The surface that the binder covered on its target, an NAD(P)H-dependent FMN reductase from the Terrabacteria group, was assembled from loops, helices and short stretches of strand. It ran from a polar pocket, across a patch of aromatic and aliphatic side chains, to a helix bearing both charged and nonpolar residues.

Target sequence: MSEQASTNVLGISGSLRQESFNTRLLHASGALAPLGMNIDVYEDLAHIPPYNSDNDGENAPQAVENFRAQVRDADALLIATPEYNYSIPGVLKNAIDWLSTGDGGQLLAGKPIAVMGAAPTAFGSVRAQLALRQVFVWTDSKPVVKPEVIVFNAHERFDGDKLVDEGTQDLVRRLLQSLAAKVDEGR

The starting design was a 68-residue minibinder with three helices.

Starting sequence: HLSKAERDAILLKDHKMDVSTIIRVLRYQEAEGNKLPESDKAILKQFEKMNDAEILALGNKLAGKNQD

Modelled complex:
């Protein structure tokens, strides 16, 4: 029996850069979440070693086990990703591989997921998001389809670490509302 | 082995897909009542009027950098 229904979201930035607008967007999302949603930002993406099935199972790296536990415990994922070379950043795709193969092979099945991205240019991670949606077809995940949150000219939308653009805030707010609804559908 | 012209034709096709997607996203944001920054409005106007050479040049400039 659930006490108070709350929605625990694990936020993952696909960028390791300290100055990444994707990480800033992810951190700004907490204040935009609907009532009852809590967003915890995953901090250790850089520490997940390359996927290797020889290292899966009872001897899996501790960073992988911690990551898998956080994903398992989360009601949903929120992913903010840049686009590297027309695609998903390698570190992000690597983390997903640990969640969808071997002992982690079902952690993404049925998982509600929201995807967004930000860039300081006119091409704000469009292809990376499309590639992630293709991945989630295979993993049988539940991605939010609309709204599509692609933040262009991100340098104009932040004052330091603060998201100041109201239009971007509204899009993220709508994305998180859709994510909360997707979580509720699966309960 | 692809010639420069063959490579440019493939890249142009890919960049056109990116441009059309960006136009769709910006128009959707406007349709939802969002206030676009003036620079995003300028992107929309520019992208809707670019010819092939302009699309290729802009796309190559932006695609040569990881977008973070």

Its first helix lay across target residues F123, V126, I150 and F152, the following loop met target L171, and its tail reached the pocket around target R17. However plausible, all the structures and binding effects described here were predictions, never measurements.

## Candidate 1: N34V

The swap N34V, in the loop after the first helix, ranked higher than the starting design. Asparagine had rested against target L171, and valine touched both L171 and R174. Nearby, binder Q29 gained a hydrogen bond to the target backbone, while binder E32 lost its salt bridge to R174. A small nonpolar side chain probably suited the leucine better than an amide did. This candidate became the current lead.

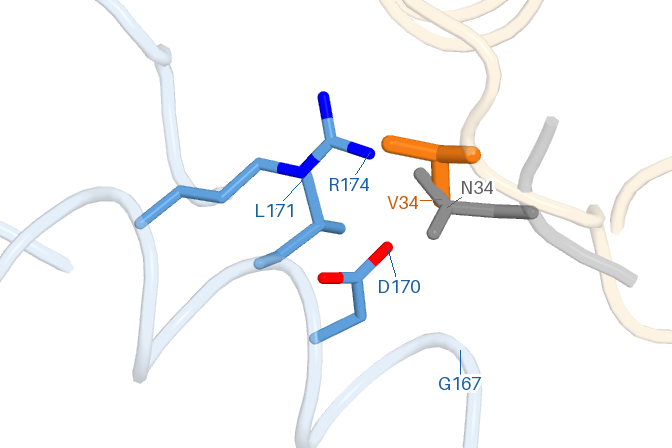
N34V beside target G167, D170, L171 and R174, with the old side chain in gray, the new one in orange and target residues in blue. In every panel, a dashed line is a polar contact in that particular model; the discussion ignores those that don't recur across predictions.

## Candidate 2: E32F/L62P

E32F/L62P brought a large predicted loss and was set aside. In the current lead, E32 of the first helix hydrogen-bonded through its backbone to target R174, and L62 of the third lay against target T121 and F123. The variant could not be placed reliably on the target. Proline may have disrupted the third helix, but neither swap was tested alone.

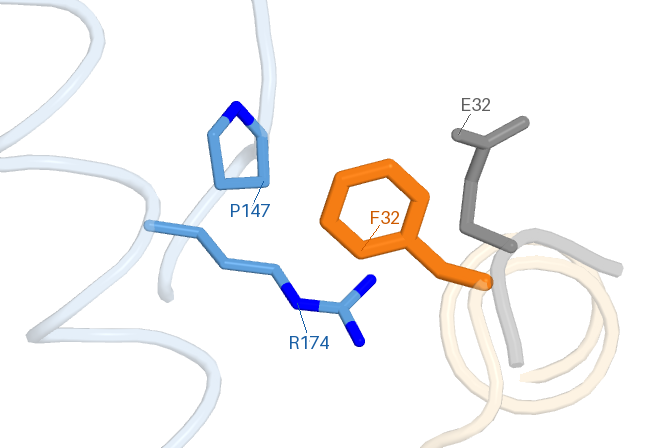
The E32F swap with target P147 and R174.

## Candidate 3: G64D

With G64D, in the third helix, predicted affinity was essentially unchanged. Neither glycine nor aspartate made a lasting contact with the target, which probably explained why the added charge mattered little. The current lead kept glycine.

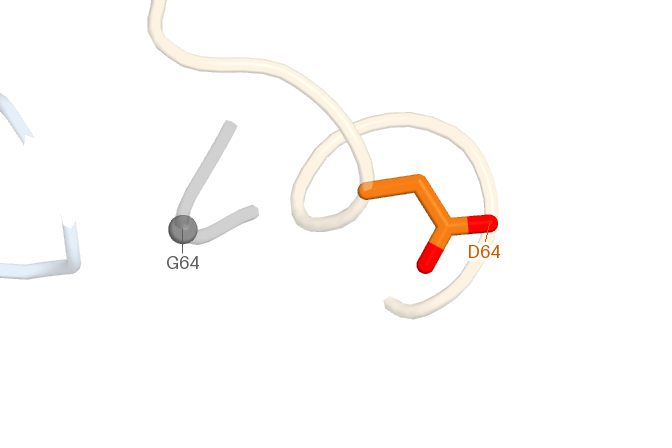
G64D, with the old binder laid onto the new pose and no target residue near enough to draw.

## Candidate 4: I22F

I22F scored far below the current lead and was dropped. From the first helix, isoleucine had nestled against target F123 and F152, whereas the phenylalanine variant yielded no dependable model of the complex. Although aromatic rings often pair well, this site may have lacked room for another.

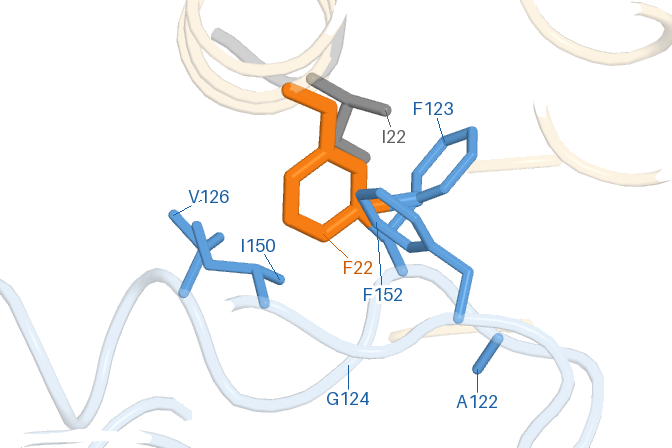
I22F among target F123, V126, I150 and F152.

## Candidate 5: A63R

The third-helix swap A63R ranked level with the current lead and was not retained. Alanine had only grazed target Y86, and arginine found no stable partner, so there was apparently little to lose or gain.

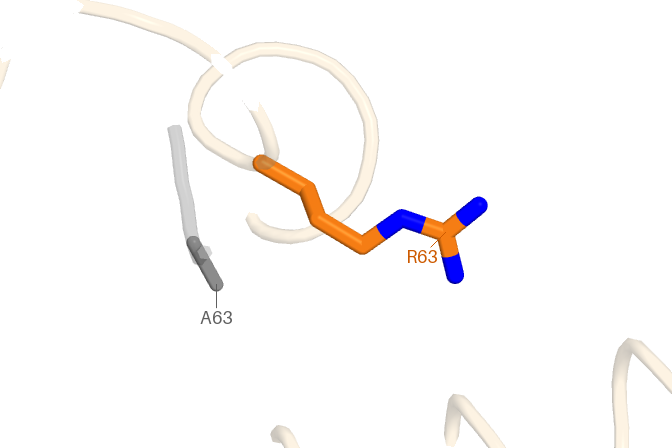
A63R, with the old binder superimposed on the new pose and no target residue within drawing range.

## Candidate 6: L58Y

L58Y, also in the third helix, made no appreciable difference to predicted binding. Leucine had brushed target F123, while tyrosine lay against both A122 and F123. Contacts elsewhere were both gained and lost, and the fuller local packing brought no evident advantage. Leucine stayed.

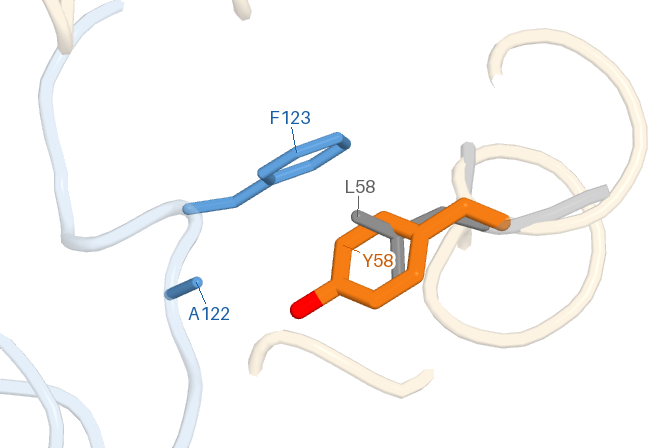
L58Y next to target A122 and F123.

## Candidate 7: I22W

Predicted affinity decreased sharply with I22W, which was discarded. In place of isoleucine's fit against target F123 and F152, there was no trustworthy bound arrangement. Both aromatic replacements had fared alike, suggesting that size and shape mattered here as well as hydrophobicity.

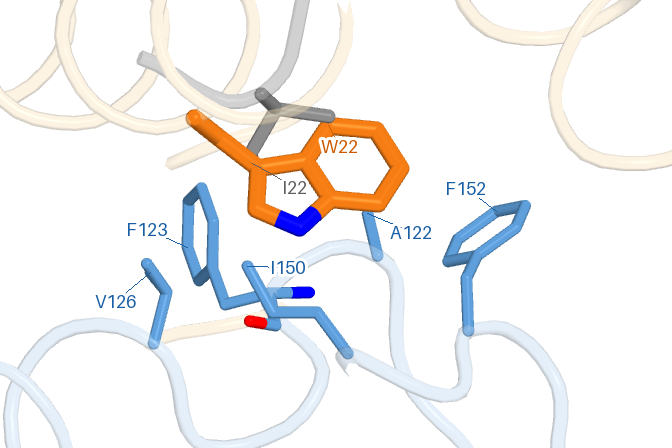
I22W surrounded by target A122, F123, V126, I150 and F152.

## Candidate 8: Q29Y

Q29Y, in the first helix, was predicted to improve binding. Glutamine had touched target L171 and hydrogen-bonded to the backbone of target E148. Tyrosine preserved both interactions and added a hydrogen bond to the backbone of target I150. Its rigid ring plausibly held the hydroxyl at the strand while covering the leucine. Among other shifts, binder Y28 met target P147 and binder E32 recovered its salt bridge to target R174. Q29Y joined N34V in the current lead.

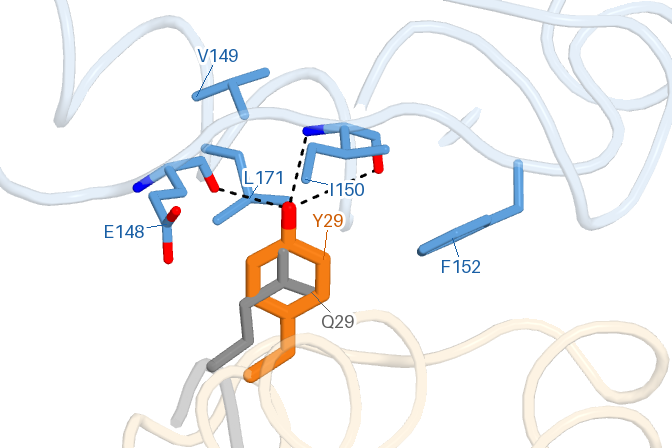
Q29Y alongside target E148, V149, I150, F152 and L171.

## Candidate 9: K65R

K65R, at the end of the third helix, left the ranking about where it was. Both positively charged side chains made only glancing contact with target E83, and this conservative swap was not carried forward.

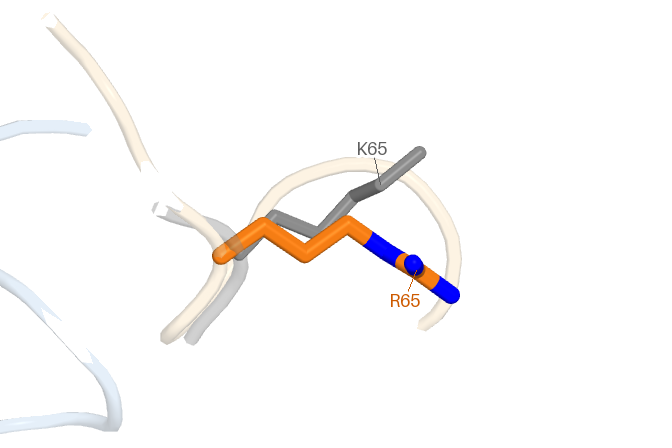
K65R, with no target residue close enough to be shown.

## Candidate 10: D68Q

At the binder's C-terminus, D68Q ranked lower than the current lead. Aspartate had hydrogen-bonded to target S15, S20, N22 and Y84, and through its backbone to R17. Glutamine gave up this network and simply leaned on target P120. The pocket's hydrogen-bond donors seemed to prefer a short carboxylate to a longer, neutral amide, and aspartate was kept.

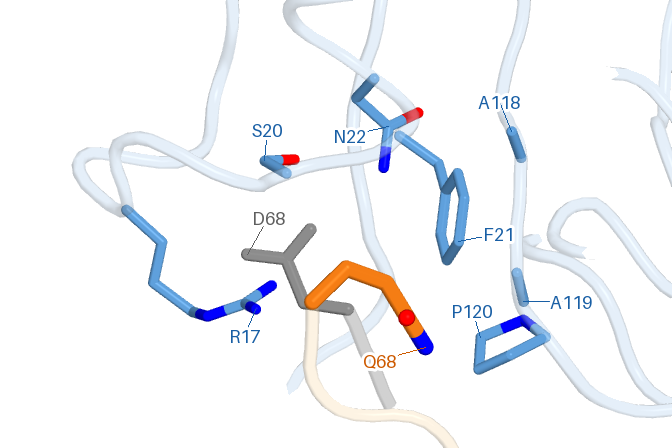
D68Q near target R17, S20, N22 and P120.

## Candidate 11: D68P

D68P produced a predicted loss and was not adopted. Like glutamine, proline exchanged the pocket's hydrogen bonds for a contact with target P120. Its ring cannot accept hydrogen bonds, which again pointed to the value of the carboxylate.

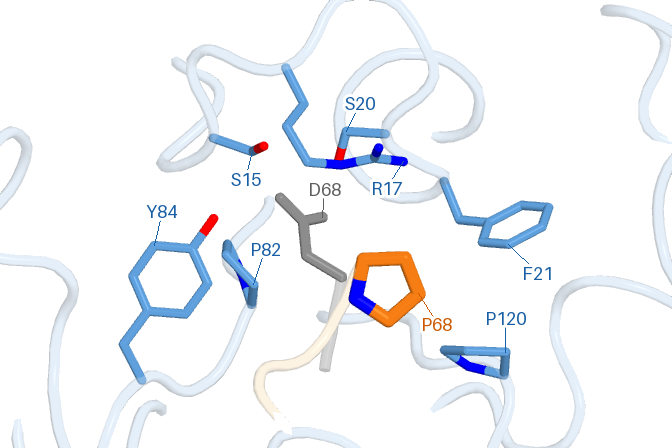
D68P with target S15, R17, S20, Y84 and P120.

## Candidate 12: S3T/D18V

Predicted affinity increased with S3T/D18V. Position 3, in the binder's opening loop, had no persistent target contact in either form. In the first helix, D18 had touched target F123 and formed a salt bridge with R127; valine instead lay against F123, V126 and R127. Binder H15 gained a hydrogen bond to R127, and binder L11 and D14 settled against target Y86. Better nonpolar packing at position 18 was the likelier explanation, although no candidate separated the swaps. Both entered the current lead.

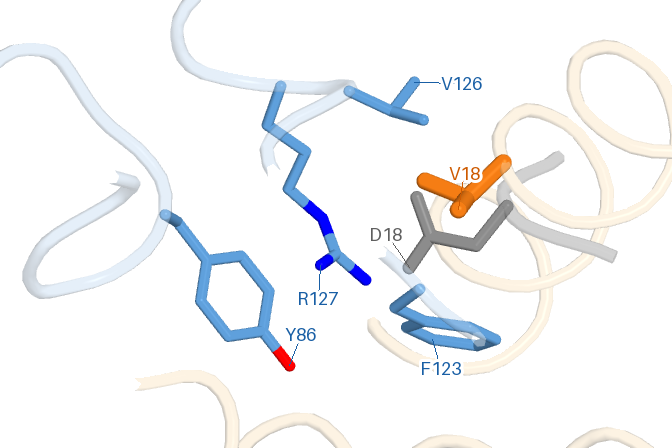
D18V beside target Y86, F123, V126 and R127.

## Candidate 13: V34W

The loop swap V34W scored below the current lead. Valine had sat against target G167 and L171. Tryptophan kept L171 but left G167 for P147 and R174, and binder E32 lost its backbone hydrogen bond to R174. The bulky ring may have disturbed a junction that accommodated the smaller valine, which was retained.

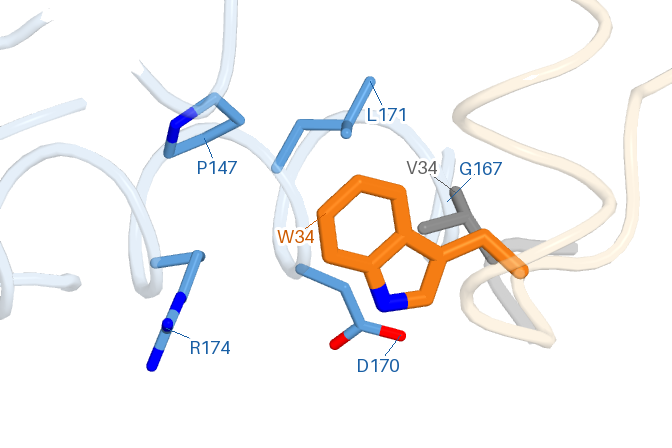
V34W among target P147, G167, L171 and R174.

## Candidate 14: V25L/D68E

V25L/D68E was predicted to impair binding, and neither swap was kept. In the first helix, leucine added target F152 to valine's contacts with E148 and I150. At the tail, glutamate preserved the salt bridge to target R17 and hydrogen bonds to S20 and N22, and reached the backbone of F21, but lost S15, P82 and Y84. A carboxylate too long for the pocket would fit the other results at position 68, though V25L could also have contributed.

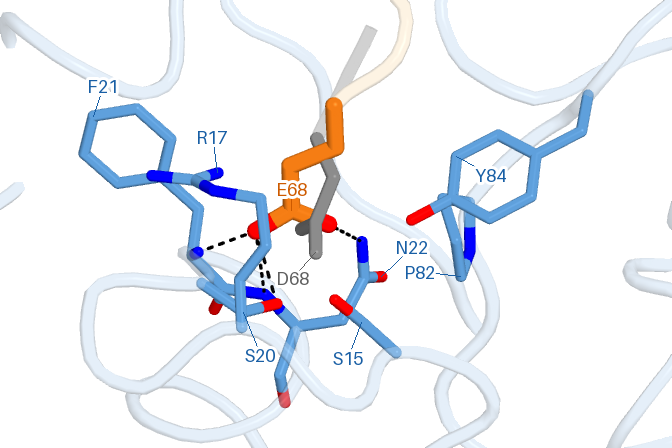
D68E with target S15, R17, S20, F21, N22 and Y84.

## Candidate 15: L26I

L26I, in the first helix, scored on a par with the current lead. Both isomers rested on target F152, which appeared indifferent to where the side chain branched. Leucine remained.

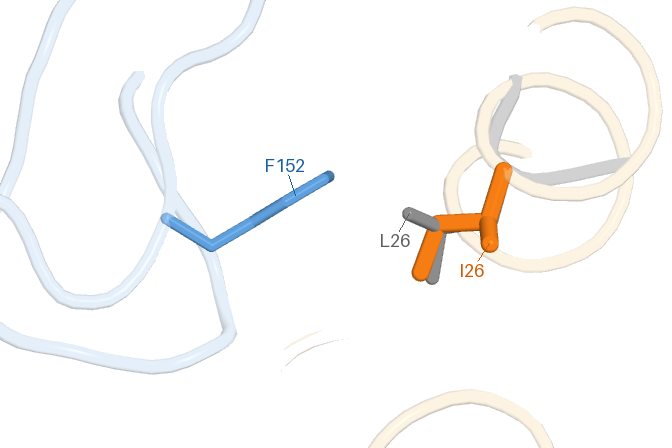
L26I next to target F152.

## Candidate 16: D40N/L62M

Neither a predicted gain nor a loss followed D40N/L62M, and the pair was left out. In the second helix, asparagine replaced aspartate's salt bridge to target R157 with a hydrogen bond and also touched F152. In the third, methionine kept leucine's contact with target F123 while trading A122 for T121. Each swap may have been tolerated, or their effects may have cancelled.

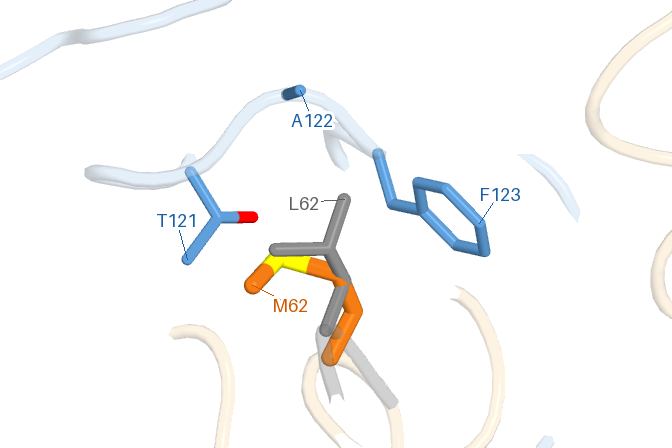
L62M near target T121, A122 and F123.

## What the target favored

The best design overall was candidate 12, which carried S3T/D18V/Q29Y/N34V and ranked far higher than the start.

Final sequence: HLTKAERDAILLKDHKMVVSTIIRVLRYYEAEGVKLPESDKAILKQFEKMNDAEILALGNKLAGKNQD

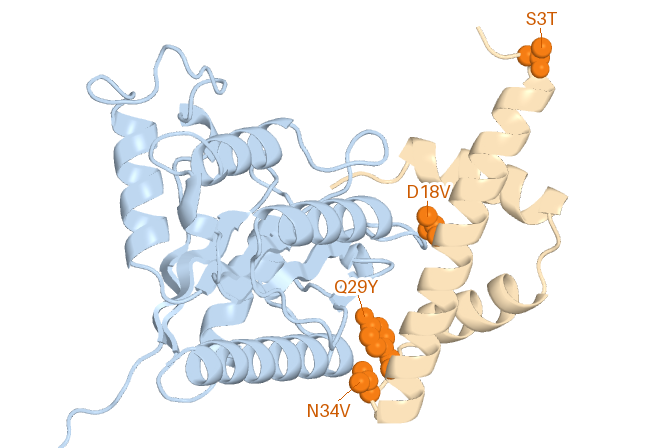
The whole final complex, with the target in pale blue, the binder in pale orange and the side chains that differ from the start as orange spheres.

The predictions favored a nonpolar binder face, with V18, I22, V25 and L26 covering target F123, V126, I150 and F152, supported by binder I43, F47 and L62. Beside this core, they preferred a tyrosine at binder position 29, able to hydrogen-bond to the target backbone, and a small hydrophobic residue at 34 against target L171. At position 68, aspartate suited the polar pocket best among the residues tried. Binder D14, R24, E32, K35 and D40 supplied modelled salt bridges around the rim, though none was tested alone.

The predictions argued against aromatic bulk at position 22, tryptophan at 34 and replacement of D68, and less certainly against proline in the third helix. Swaps at the loosely engaged positions 58, 63, 64 and 65 made little difference.